# Reshaping an antibody against a Psychrobacter PepSY domain

A lone methionine sits at the end of a helix, on a surface crowded with arginines and lysines. This site, on a PepSY domain-containing protein from Psychrobacter, is the target of an antibody Fv. All structures and binding changes described here are computer predictions, not measurements.

Target: MLNPRNNKRYKNDDIEDSIKRDSRYPAIKQRAVNKVRSMGYRVEDIEFEEKNGRGVFEIEAKRGSQEYEILLGYPNLNVIKIEKD

Starting Fv: VH: EVQLVESGGGLVQPGGSLRLSCVASGLTFGDYTMSWVRQAPGKGLEWVSAILIEYGDTYYSDSVKGRFTISRDSSMNTLYLQMDSLRVEDTAVYFCARLQLRYLPGDDDDDDYTAYWGQGTLVTVSS VL: QSVVTQPPSVSAAPGQKVTISCSGGSFDDDDDLVSWYQQLPGTAPKLLIYDNNKRASGIPDRFSGSKSGTSATLDITGLQTGDEADYYCGTLEELIIRVVFGGGTKLTVL

The two are predicted to dock like this:
């Protein structure tokens, strides 16, 4: 929970910021987009968040006209949830 | 030129096992989904299994779940189907295919898309 | 449960048009994308149409597809004897990478 910087970041922000500063993050983010596309979806948006102490990608996607929310775990990109919006 | 070549079919008794292989050439598996589809003699097409090659996620029809295992060897551009606890109703020609319906990323989904199918390998399950 | 229905057979004379239907209770409005496959006797299937109405590479425009509600159709105009084949629709079912094929339609060109 302790934020070692003057910015007073809490646990969620610290984990998210640390991961986003990792040199591997841009490549893993692109891999997340590519994975969702390989599953037959059109990717509309991707966000990175912390859930339950772990990093996740939250992806807005479409198939046909139907909207979906897809969560992938970081960094292994395991599928956590696929849900119709 | 893309080719998918299946092998490993044959005659087996109920309860037996077979391992099918599909070797791809001219097609890098990469970020594609690969599938097994079967066709019983005189019947229609039935989807069996799929794998996200790069990611390892696997999917199975209810009729084979728990008995069949799809896998790949990306270094050899090869897809496998391990079939255990075979039943008479598993008798079919088994096709390896890239069936992924096109996602619409916008810029490269135009006229060049097609699916690829192998010519199939026959599995006969009979006493 | 996920039954996709096609007529078992259709026939028409050379030069005519046929329409092959594909329907099922698993179709949702626009979230299922329909593809069509041709299987000539003794051969592997070949993709004709994907994404409801897009022609695969090398497919002539006398083959066309459409989807409306829970029904999809393949239209073949200018029938040729070489079009005699089995035709299957396939849909990407729901939330996972699963394809559901229709039962197939045998086209006879008389």
């Amino acid at each position: 929970m302790l934020n070692p910087r003057n910015n007073k970041r809490y646990k969620n922000d610290d984990i998210e910021d640390s991961i986003k500063r990792d040199s591997r993050y841009p490549a893993i983010k692109q891999r997340a987009v590519n994975k969702v596309r390989s599953m037959g979806y059109r990717v509309e948006d991707i966000e990175f968040e912390e859930k339950n102490g772990r990093g996740v990608f939250e992806i807005e996607a479409k198939r046909g006209s139907q909207e979906y929310e897809i969560l992938l775990g970081y960094p292994n990109l395991n599928v956590i949830k696929i849900e119709k919006d | 030129e893309v080719q998918l070549v299946e092998s490993g079919g044959g005659l087996v008794q109920p309860g037996g096992s077979l391992r099918l292989s599909c070797v791809a050439s001219g097609l890098t598996f990469g970020d594609y989904t690969m599938s097994w589809v079967r066709q019983a003699p005189g019947k229609g097409l039935e989807w069996v299994s799929a794998i996200l090659i790069e990611y390892g996620d696997t999917y199975y029809s209810d009729s084979v779940k728990g008995r069949f295992t799809i896998s790949r060897d990306s270094s050899m551009n090869t897809l496998y189907l391990q079939m255990d606890s075979l039943r008479v109703e598993d008798t079919a020609v088994y096709f390896c295919a890239r069936l992924q319906l096109r996602y619409l990323p916008g810029d490269d989904d135009d006229d060049d898309y097609t699916a690829y199918w192998g010519q199939g390998t026959l599995v006969t399950v009979s006493s | 449960q996920s039954v996709v229905t096609q007529p078992p057979s259709v026939s028409a004379a050379p030069g005519q048009k046929v329409t092959i239907s594909c329907s099922g209770g698993s179709f949702d409005d626009d979230d299922d994308l329909v593809s069509w496959y041709q299987q000539l006797p003794g051969t592997a299937p070949k993709l004709l149409i994907y994404d409801n109405n897009k022609r695969a590479s090398g497919i002539p425009d006398r083959f066309s597809g459409s989807k409306s509600g829970t029904s999809a159709t393949l239209d073949i105009t200018g029938l040729q004897t070489g079009d005699e084949a089995d035709y299957y629709c396939g849909t990407l079912e729901e939330l996972i990478i699963r394809v559901v094929f229709g039962g197939g339609t045998k086209l006879t060109v008389l």

Numbering runs sequentially along each chain. Antibody residues carry VH or VL, and unprefixed residues belong to the target. The site runs from helical R31 to M39 into the G40–Y41 loop, and takes in R63 to Y68, I82 and K84 on nearby strands and loops.

Each variant is built on and compared with the incumbent, the best design so far. Its replacements carry forward only if it becomes the incumbent.

## VH Y55T

Problem: What happens when threonine replaces this CDR-H2 tyrosine?

Solution: The calculation strongly disfavors it. VH Y55 lies against K35 and hydrogen-bonds to the backbone of R31 and K35. With threonine, no reliable complex emerges, probably because its hydroxyl sits on too short a side chain to do the same job.

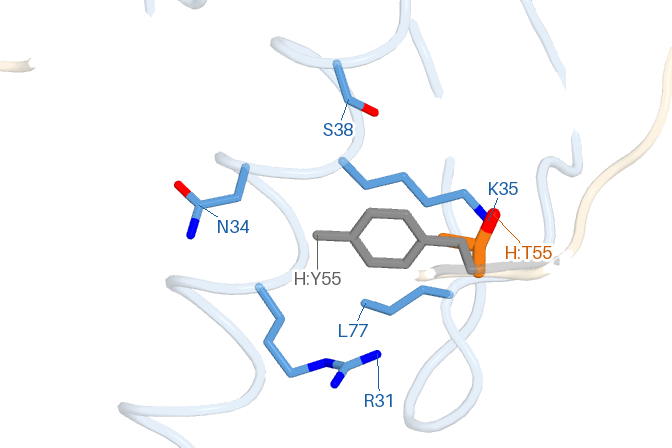
VH Y55T laid onto the earlier pose near R31, N34 and K35, with the old side chain gray, the new one orange and target residues blue. Each close-up shows one of several predicted models, with close polar atoms joined by dashes; the discussion ignores those that don't recur across predictions.

## VH L52F and VL D30N

Problem: How does a larger hydrophobe in CDR-H2 fare alongside an amide in CDR-L1?

Solution: Predicted affinity decreases sharply. VH L52 nestles against K35 and M39, while VL D30 hydrogen-bonds to S65. The variant cannot be placed with confidence. Crowding at the helix or the lost charge could be responsible.

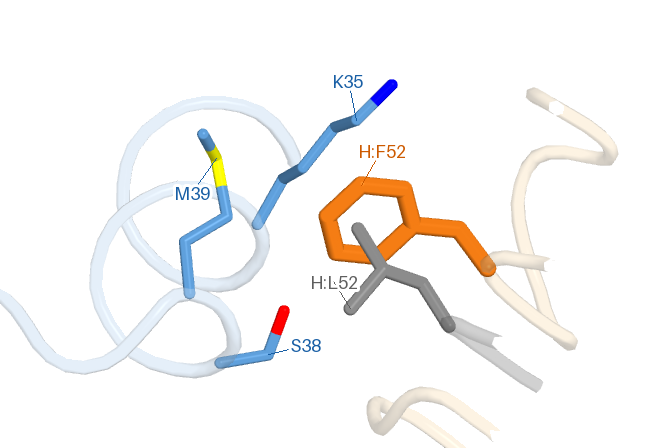
VH L52F with K35, S38 and M39.

## VH Y55L and VH Q100G

Problem: What follows from leucine in CDR-H2 and glycine in CDR-H3?

Solution: The pair underperforms in silico, and its binding mode is uncertain. Leucine cannot make the hydrogen bonds of VH Y55. VH Q100 only grazes R37 and S38, but glycine may loosen its loop, so either replacement could contribute.

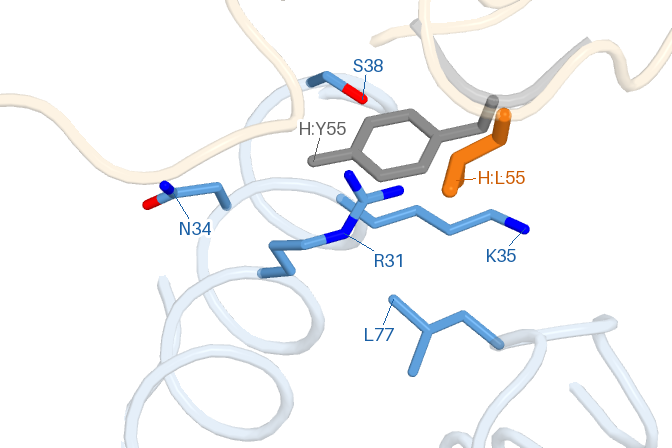
VH Y55L laid onto the earlier pose beside R31, N34 and K35.

## VH Y103R and VL E94Q

Problem: What does a more positive charge on both CDR3 loops do?

Solution: It is predicted to be neutral. VH Y103 rests on G40 and Y41, whereas arginine finds no lasting partner. VL 94 gives up a backbone hydrogen bond to R63 and just brushes Y41. The pose shifts, and VL D28 and VL D31 lose their salt bridges to K84, apparently at little net cost.

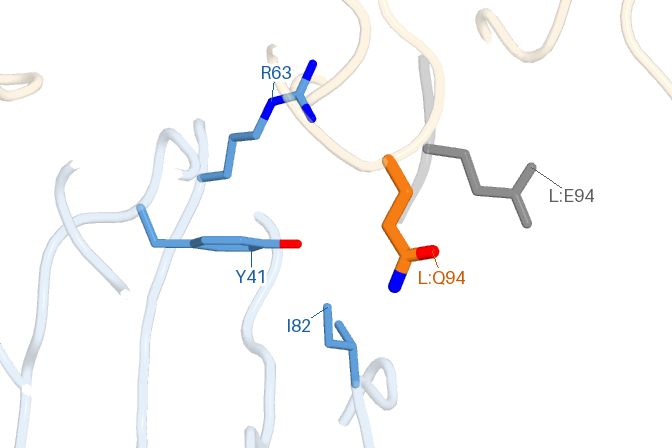
VL E94Q with Y41, R63 and I82.

## VH L101W and VH Y103L

Problem: What if the aromatic bulk moves within CDR-H3?

Solution: Predicted affinity holds steady. VH L101 only skims G40, and tryptophan makes no persistent contact. Leucine at VH 103 leaves G40 and Y41 for a faint touch on R37, suggesting that the tyrosine ring is dispensable in this pose.

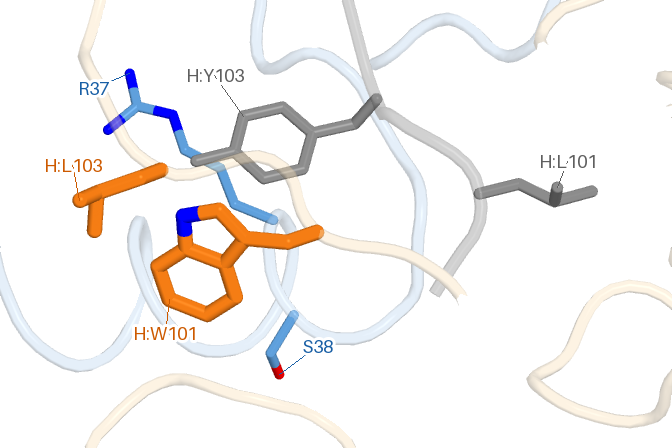
VH L101W and VH Y103L near R37 and S38, with the old binder laid onto the new pose.

## VH L104T and VL D32Q

Problem: How do neutral polar residues fare at these CDR-H3 and CDR-L1 positions?

Solution: The calculation shows no real preference. Neither position holds the target consistently, before or after. Nearby, VL D29 takes over the K84 salt bridge from VL D28, and VL D31 settles against Y68. Neighboring aspartates seem able to cover for each other.

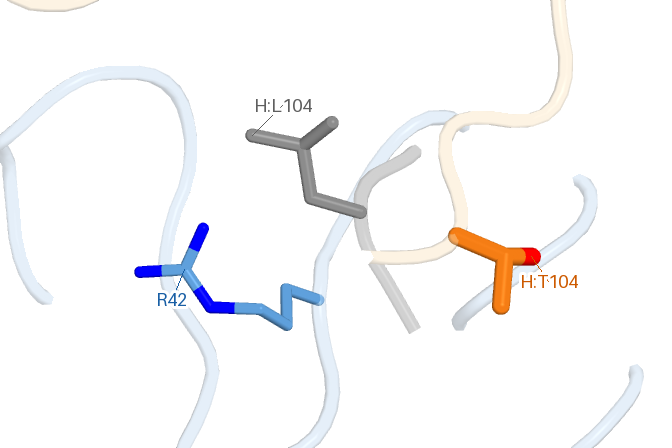
VH L104T with R42.

## VH Y59L and VL D31W

Problem: What comes of removing a ring from VH and adding one to CDR-L1?

Solution: A predicted loss, with no dependable pose. VH Y59 has only a glancing contact with M39, but VL D31 lies against Q66 and pairs with K84. Putting a bulky, uncharged ring in that basic patch is a plausible cause, though it is not tested alone.

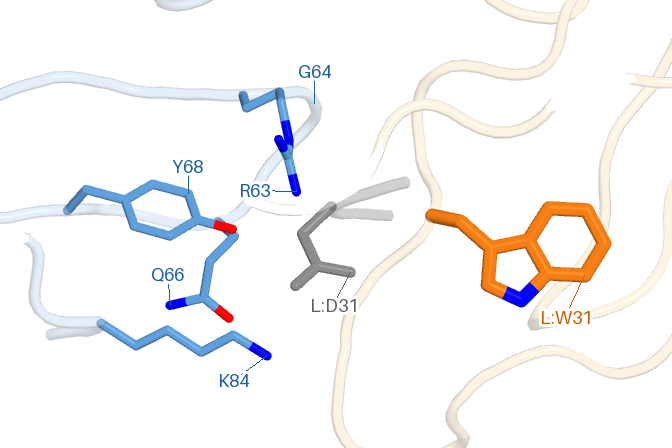
VL D31W laid onto the earlier pose near R63, Q66 and K84.

## VH Y59F and VL E94Q

Problem: Does trimming a VH hydroxyl and neutralizing a CDR-L3 acid matter?

Solution: Together they are predicted to be neutral. VH 59 loses its faint contact with M39, and the backbone hydrogen bond of VL 94 moves from R63 to Y41. Neither the hydroxyl nor the charge appears essential.

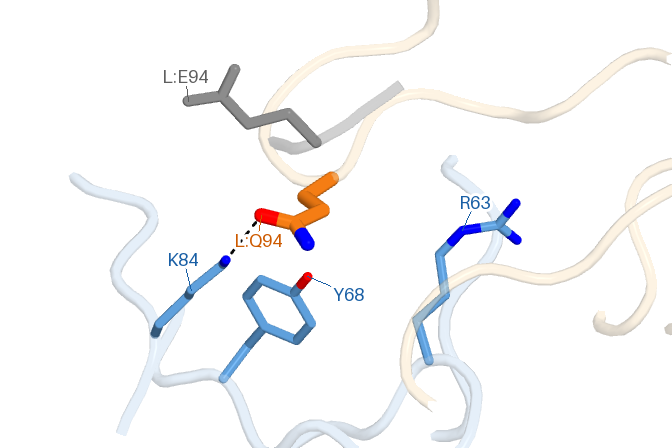
VL E94Q with R63, Y68 and K84.

## VH Y103N and VL L92V

Problem: What is the effect of smaller side chains in both CDR3 loops?

Solution: The variant ties with the incumbent in silico. Asparagine exchanges the ring's packing for a hydrogen bond to the G40 backbone. Valine, shorter than VL L92, hardly reaches R63, and K84 again switches from VL D28 to VL D29. These changes may offset one another.

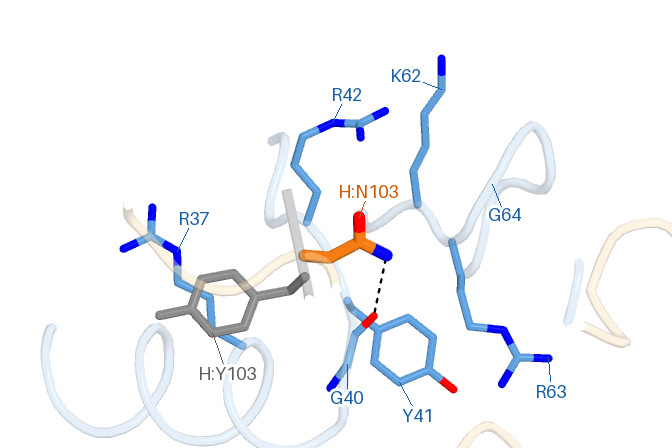
VH Y103N with G40, Y41 and R42.

## VH P105L

Problem: What happens when this CDR-H3 proline becomes leucine?

Solution: Predicted affinity is essentially unchanged. Leucine lies against R37, which proline only grazes. Any benefit from the closer fit may be cancelled by a more flexible loop.

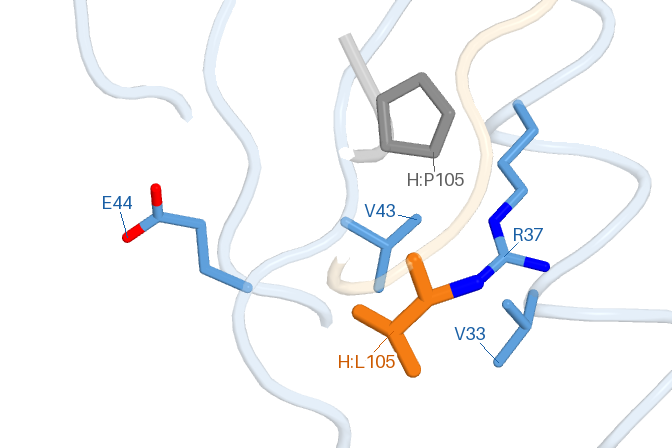
VH P105L near V33, R37 and V43, with the old binder laid onto the new pose.

## VL L95P and VL I97N

Problem: How does CDR-L3 respond when proline and asparagine replace its hydrophobes?

Solution: The pair is predicted to be beneficial and becomes the incumbent. VL 95 lets go of I82, and VL 97 goes from packing on M39 to lightly touching S38 and M39. Meanwhile, VL E94 gains a hydrogen bond to Y68. The replaced residues' own contacts do not explain the gain, which may reflect a better loop shape.

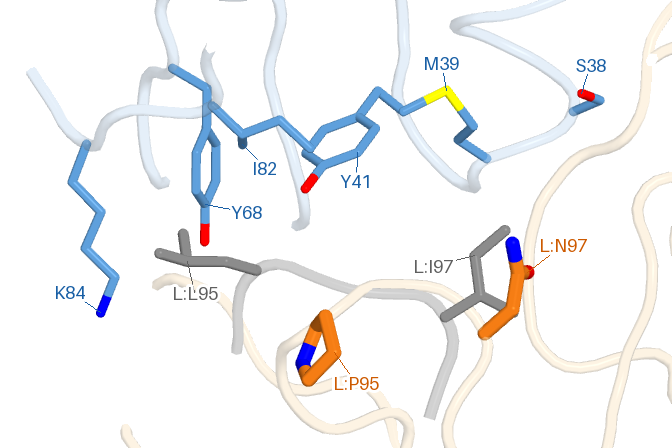
VL L95P and VL I97N with M39, Y41 and I82.

## VH R102I and VL E94P

Problem: What results from removing a charge from each CDR3?

Solution: The calculation favors this variant, making it the new incumbent. VH R102 hydrogen-bonds to the G40 backbone but holds its positive charge close to R63. Isoleucine keeps the packing on R63 without that repulsion.

Proline at VL 94 surrenders the glutamate's hydrogen bond to Y68 and the salt bridges to R63 and K84 that it has by now acquired. VL L92 gains a backbone hydrogen bond to R63. Charge relief and a stiffer CDR-L3 are both plausible explanations, and this variant cannot separate them.

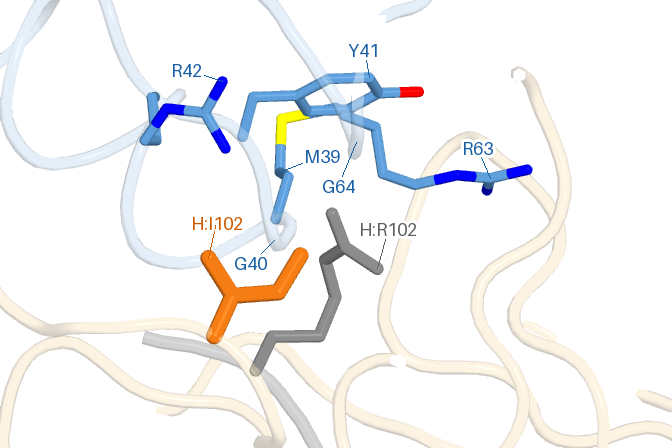
VH R102I with G40, Y41 and R63.

## VH L101R

Problem: What does arginine do at this CDR-H3 position?

Solution: It brings a large predicted gain and takes over as incumbent. VH L101 has no stable contact by this stage, and arginine only brushes R37 and G40. However, VH Y103 gains a backbone hydrogen bond to R37 and packs on G40. VH I102 leaves R63, and VH Y55 loses its bond to the R31 backbone.

Direct contact does not account for so large an effect. Arginine may instead help seat the loop, something tryptophan shows no sign of doing in the earlier paired variant.

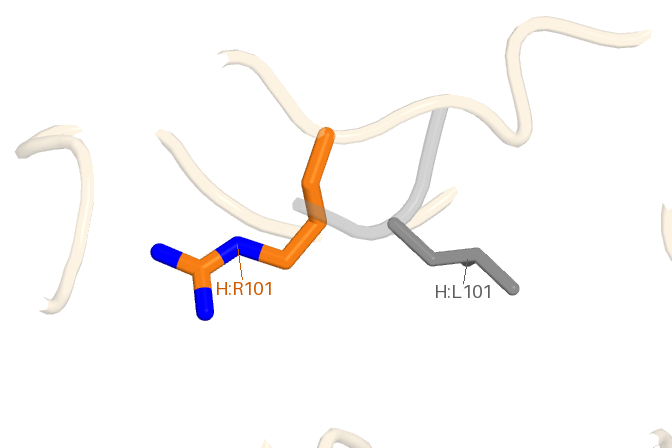
VH L101R, with no target residue close enough to be drawn.

## VH Y55L

Problem: How does leucine fare here on its own, in the current incumbent?

Solution: It is predicted to be strongly deleterious, leaving no trustworthy pose. VH Y55 now spreads across R31, N34 and K35 and hydrogen-bonds to the K35 backbone. Threonine offers a hydroxyl and leucine a hydrophobic surface, yet both are disfavored. The helix seems to call for tyrosine's combination of reach, flat ring and polar tip.

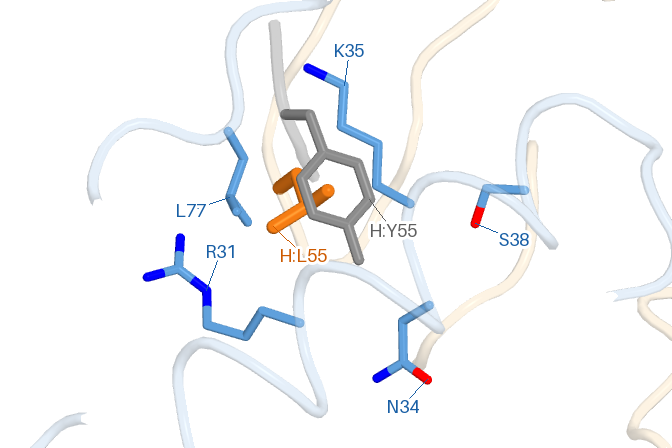
VH Y55L with R31, N34 and K35.

## VL D32N

Problem: What changes when this CDR-L1 acid becomes an amide?

Solution: Predicted affinity stays level. VL D32 now forms a salt bridge with R63, and asparagine drops the contact. VL D31 picks up the bridge, which probably compensates.

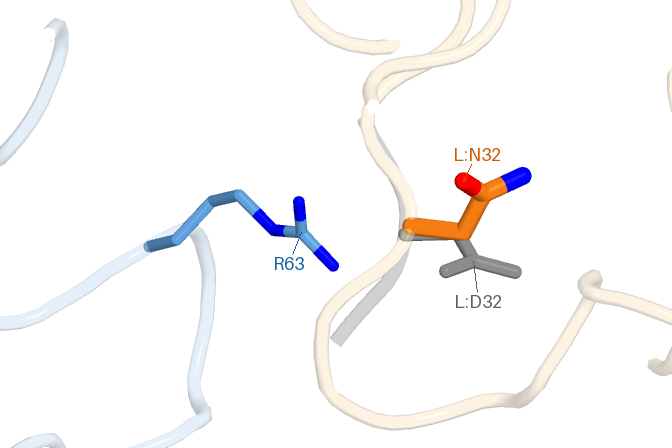
VL D32N with R63.

## VH E54Y and VL D28Y

Problem: What happens when tyrosines replace acids in CDR-H2 and CDR-L1?

Solution: The variant underperforms in silico. VH 54 trades its salt bridge with R31 for packing, while VL 28 loses K84 and finds no steady substitute. VH Y55 regains its bond to the R31 backbone and VH I102 meets S38, but VH L104 leaves R37. The lost charge pairing is a likely cause, though neither replacement is isolated.

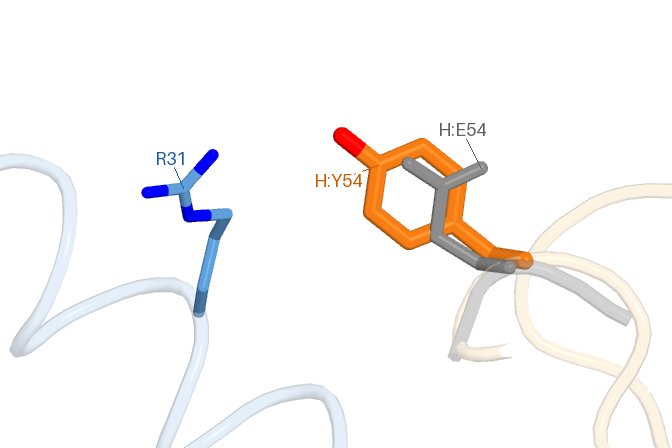
VH E54Y with R31.

## VH L52A

Problem: What if this CDR-H2 leucine shrinks to alanine?

Solution: The predicted loss is large, and the model no longer settles on a complex. A methyl group probably cannot fill the space VH L52 occupies against K35 and M39. Given the earlier phenylalanine variant, leucine may be about the size that fits, although that variant also changes VL D30.

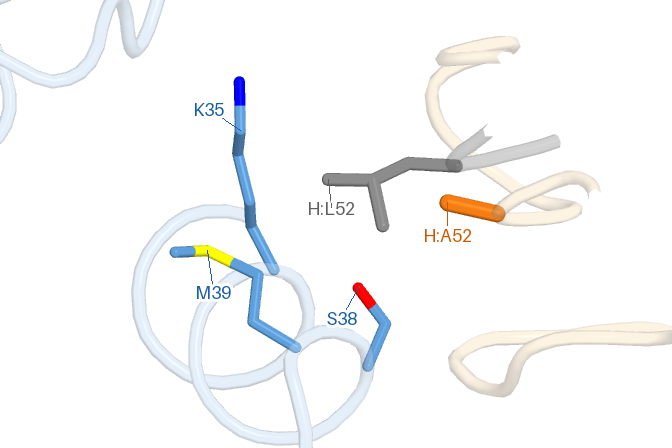
VH L52A with K35, S38 and M39.

## What this target wants

The best design carries VH L101R and R102I with VL E94P, L95P and I97N. It far outperforms the start in silico, with a confidently predicted interface.

Final Fv: VH: EVQLVESGGGLVQPGGSLRLSCVASGLTFGDYTMSWVRQAPGKGLEWVSAILIEYGDTYYSDSVKGRFTISRDSSMNTLYLQMDSLRVEDTAVYFCARLQRIYLPGDDDDDDYTAYWGQGTLVTVSS VL: QSVVTQPPSVSAAPGQKVTISCSGGSFDDDDDLVSWYQQLPGTAPKLLIYDNNKRASGIPDRFSGSKSGTSATLDITGLQTGDEADYYCGTLEPPINRVVFGGGTKLTVL

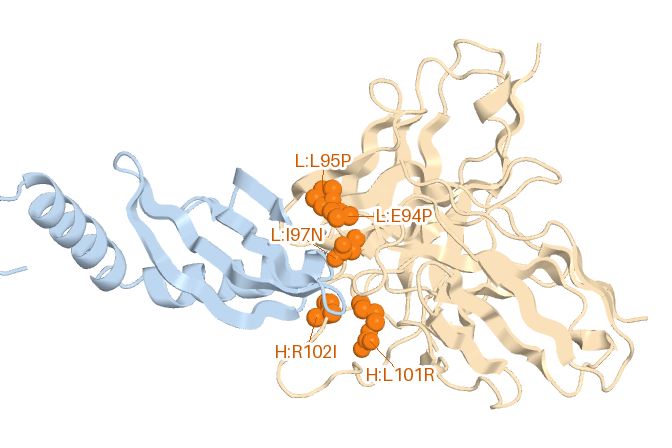
The final complex, with the target pale blue, the binder pale orange and side chains that differ from the start as orange spheres.

On the helix, the predictions favor tyrosine at VH 55 and a medium-sized hydrophobe, leucine, at VH 52. Around them, VH E54 pairs with R31, VH D57 pairs with K35, and VH T33 hydrogen-bonds to the S38 backbone.

In CDR-H3, they favor arginine at VH 101, apparently for its effect on the loop. VH Y103, VH L104 and VH P105 gather around R37, though these positions tolerate replacement in the starting design.

In CDR-L3, they favor prolines at VL 94 and 95 and asparagine at VL 97, all introduced in pairs of replacements. In the final model, VL P94 rests on Y68 and the VL P95 backbone bonds to Y41. VL N97 hydrogen-bonds to R63 and to the backbone of M39 and G40, while VL I96 covers M39.

Around R63 and K84, the predictions favor an acidic CDR-L1, whose aspartates can partly stand in for each other, and an uncharged residue at VH 102. They argue most clearly against shrinking VH 52 or VH 55. More tentatively, they disfavor a positive charge beside R63 and aromatic rings in place of the acids that pair with R31 and K84.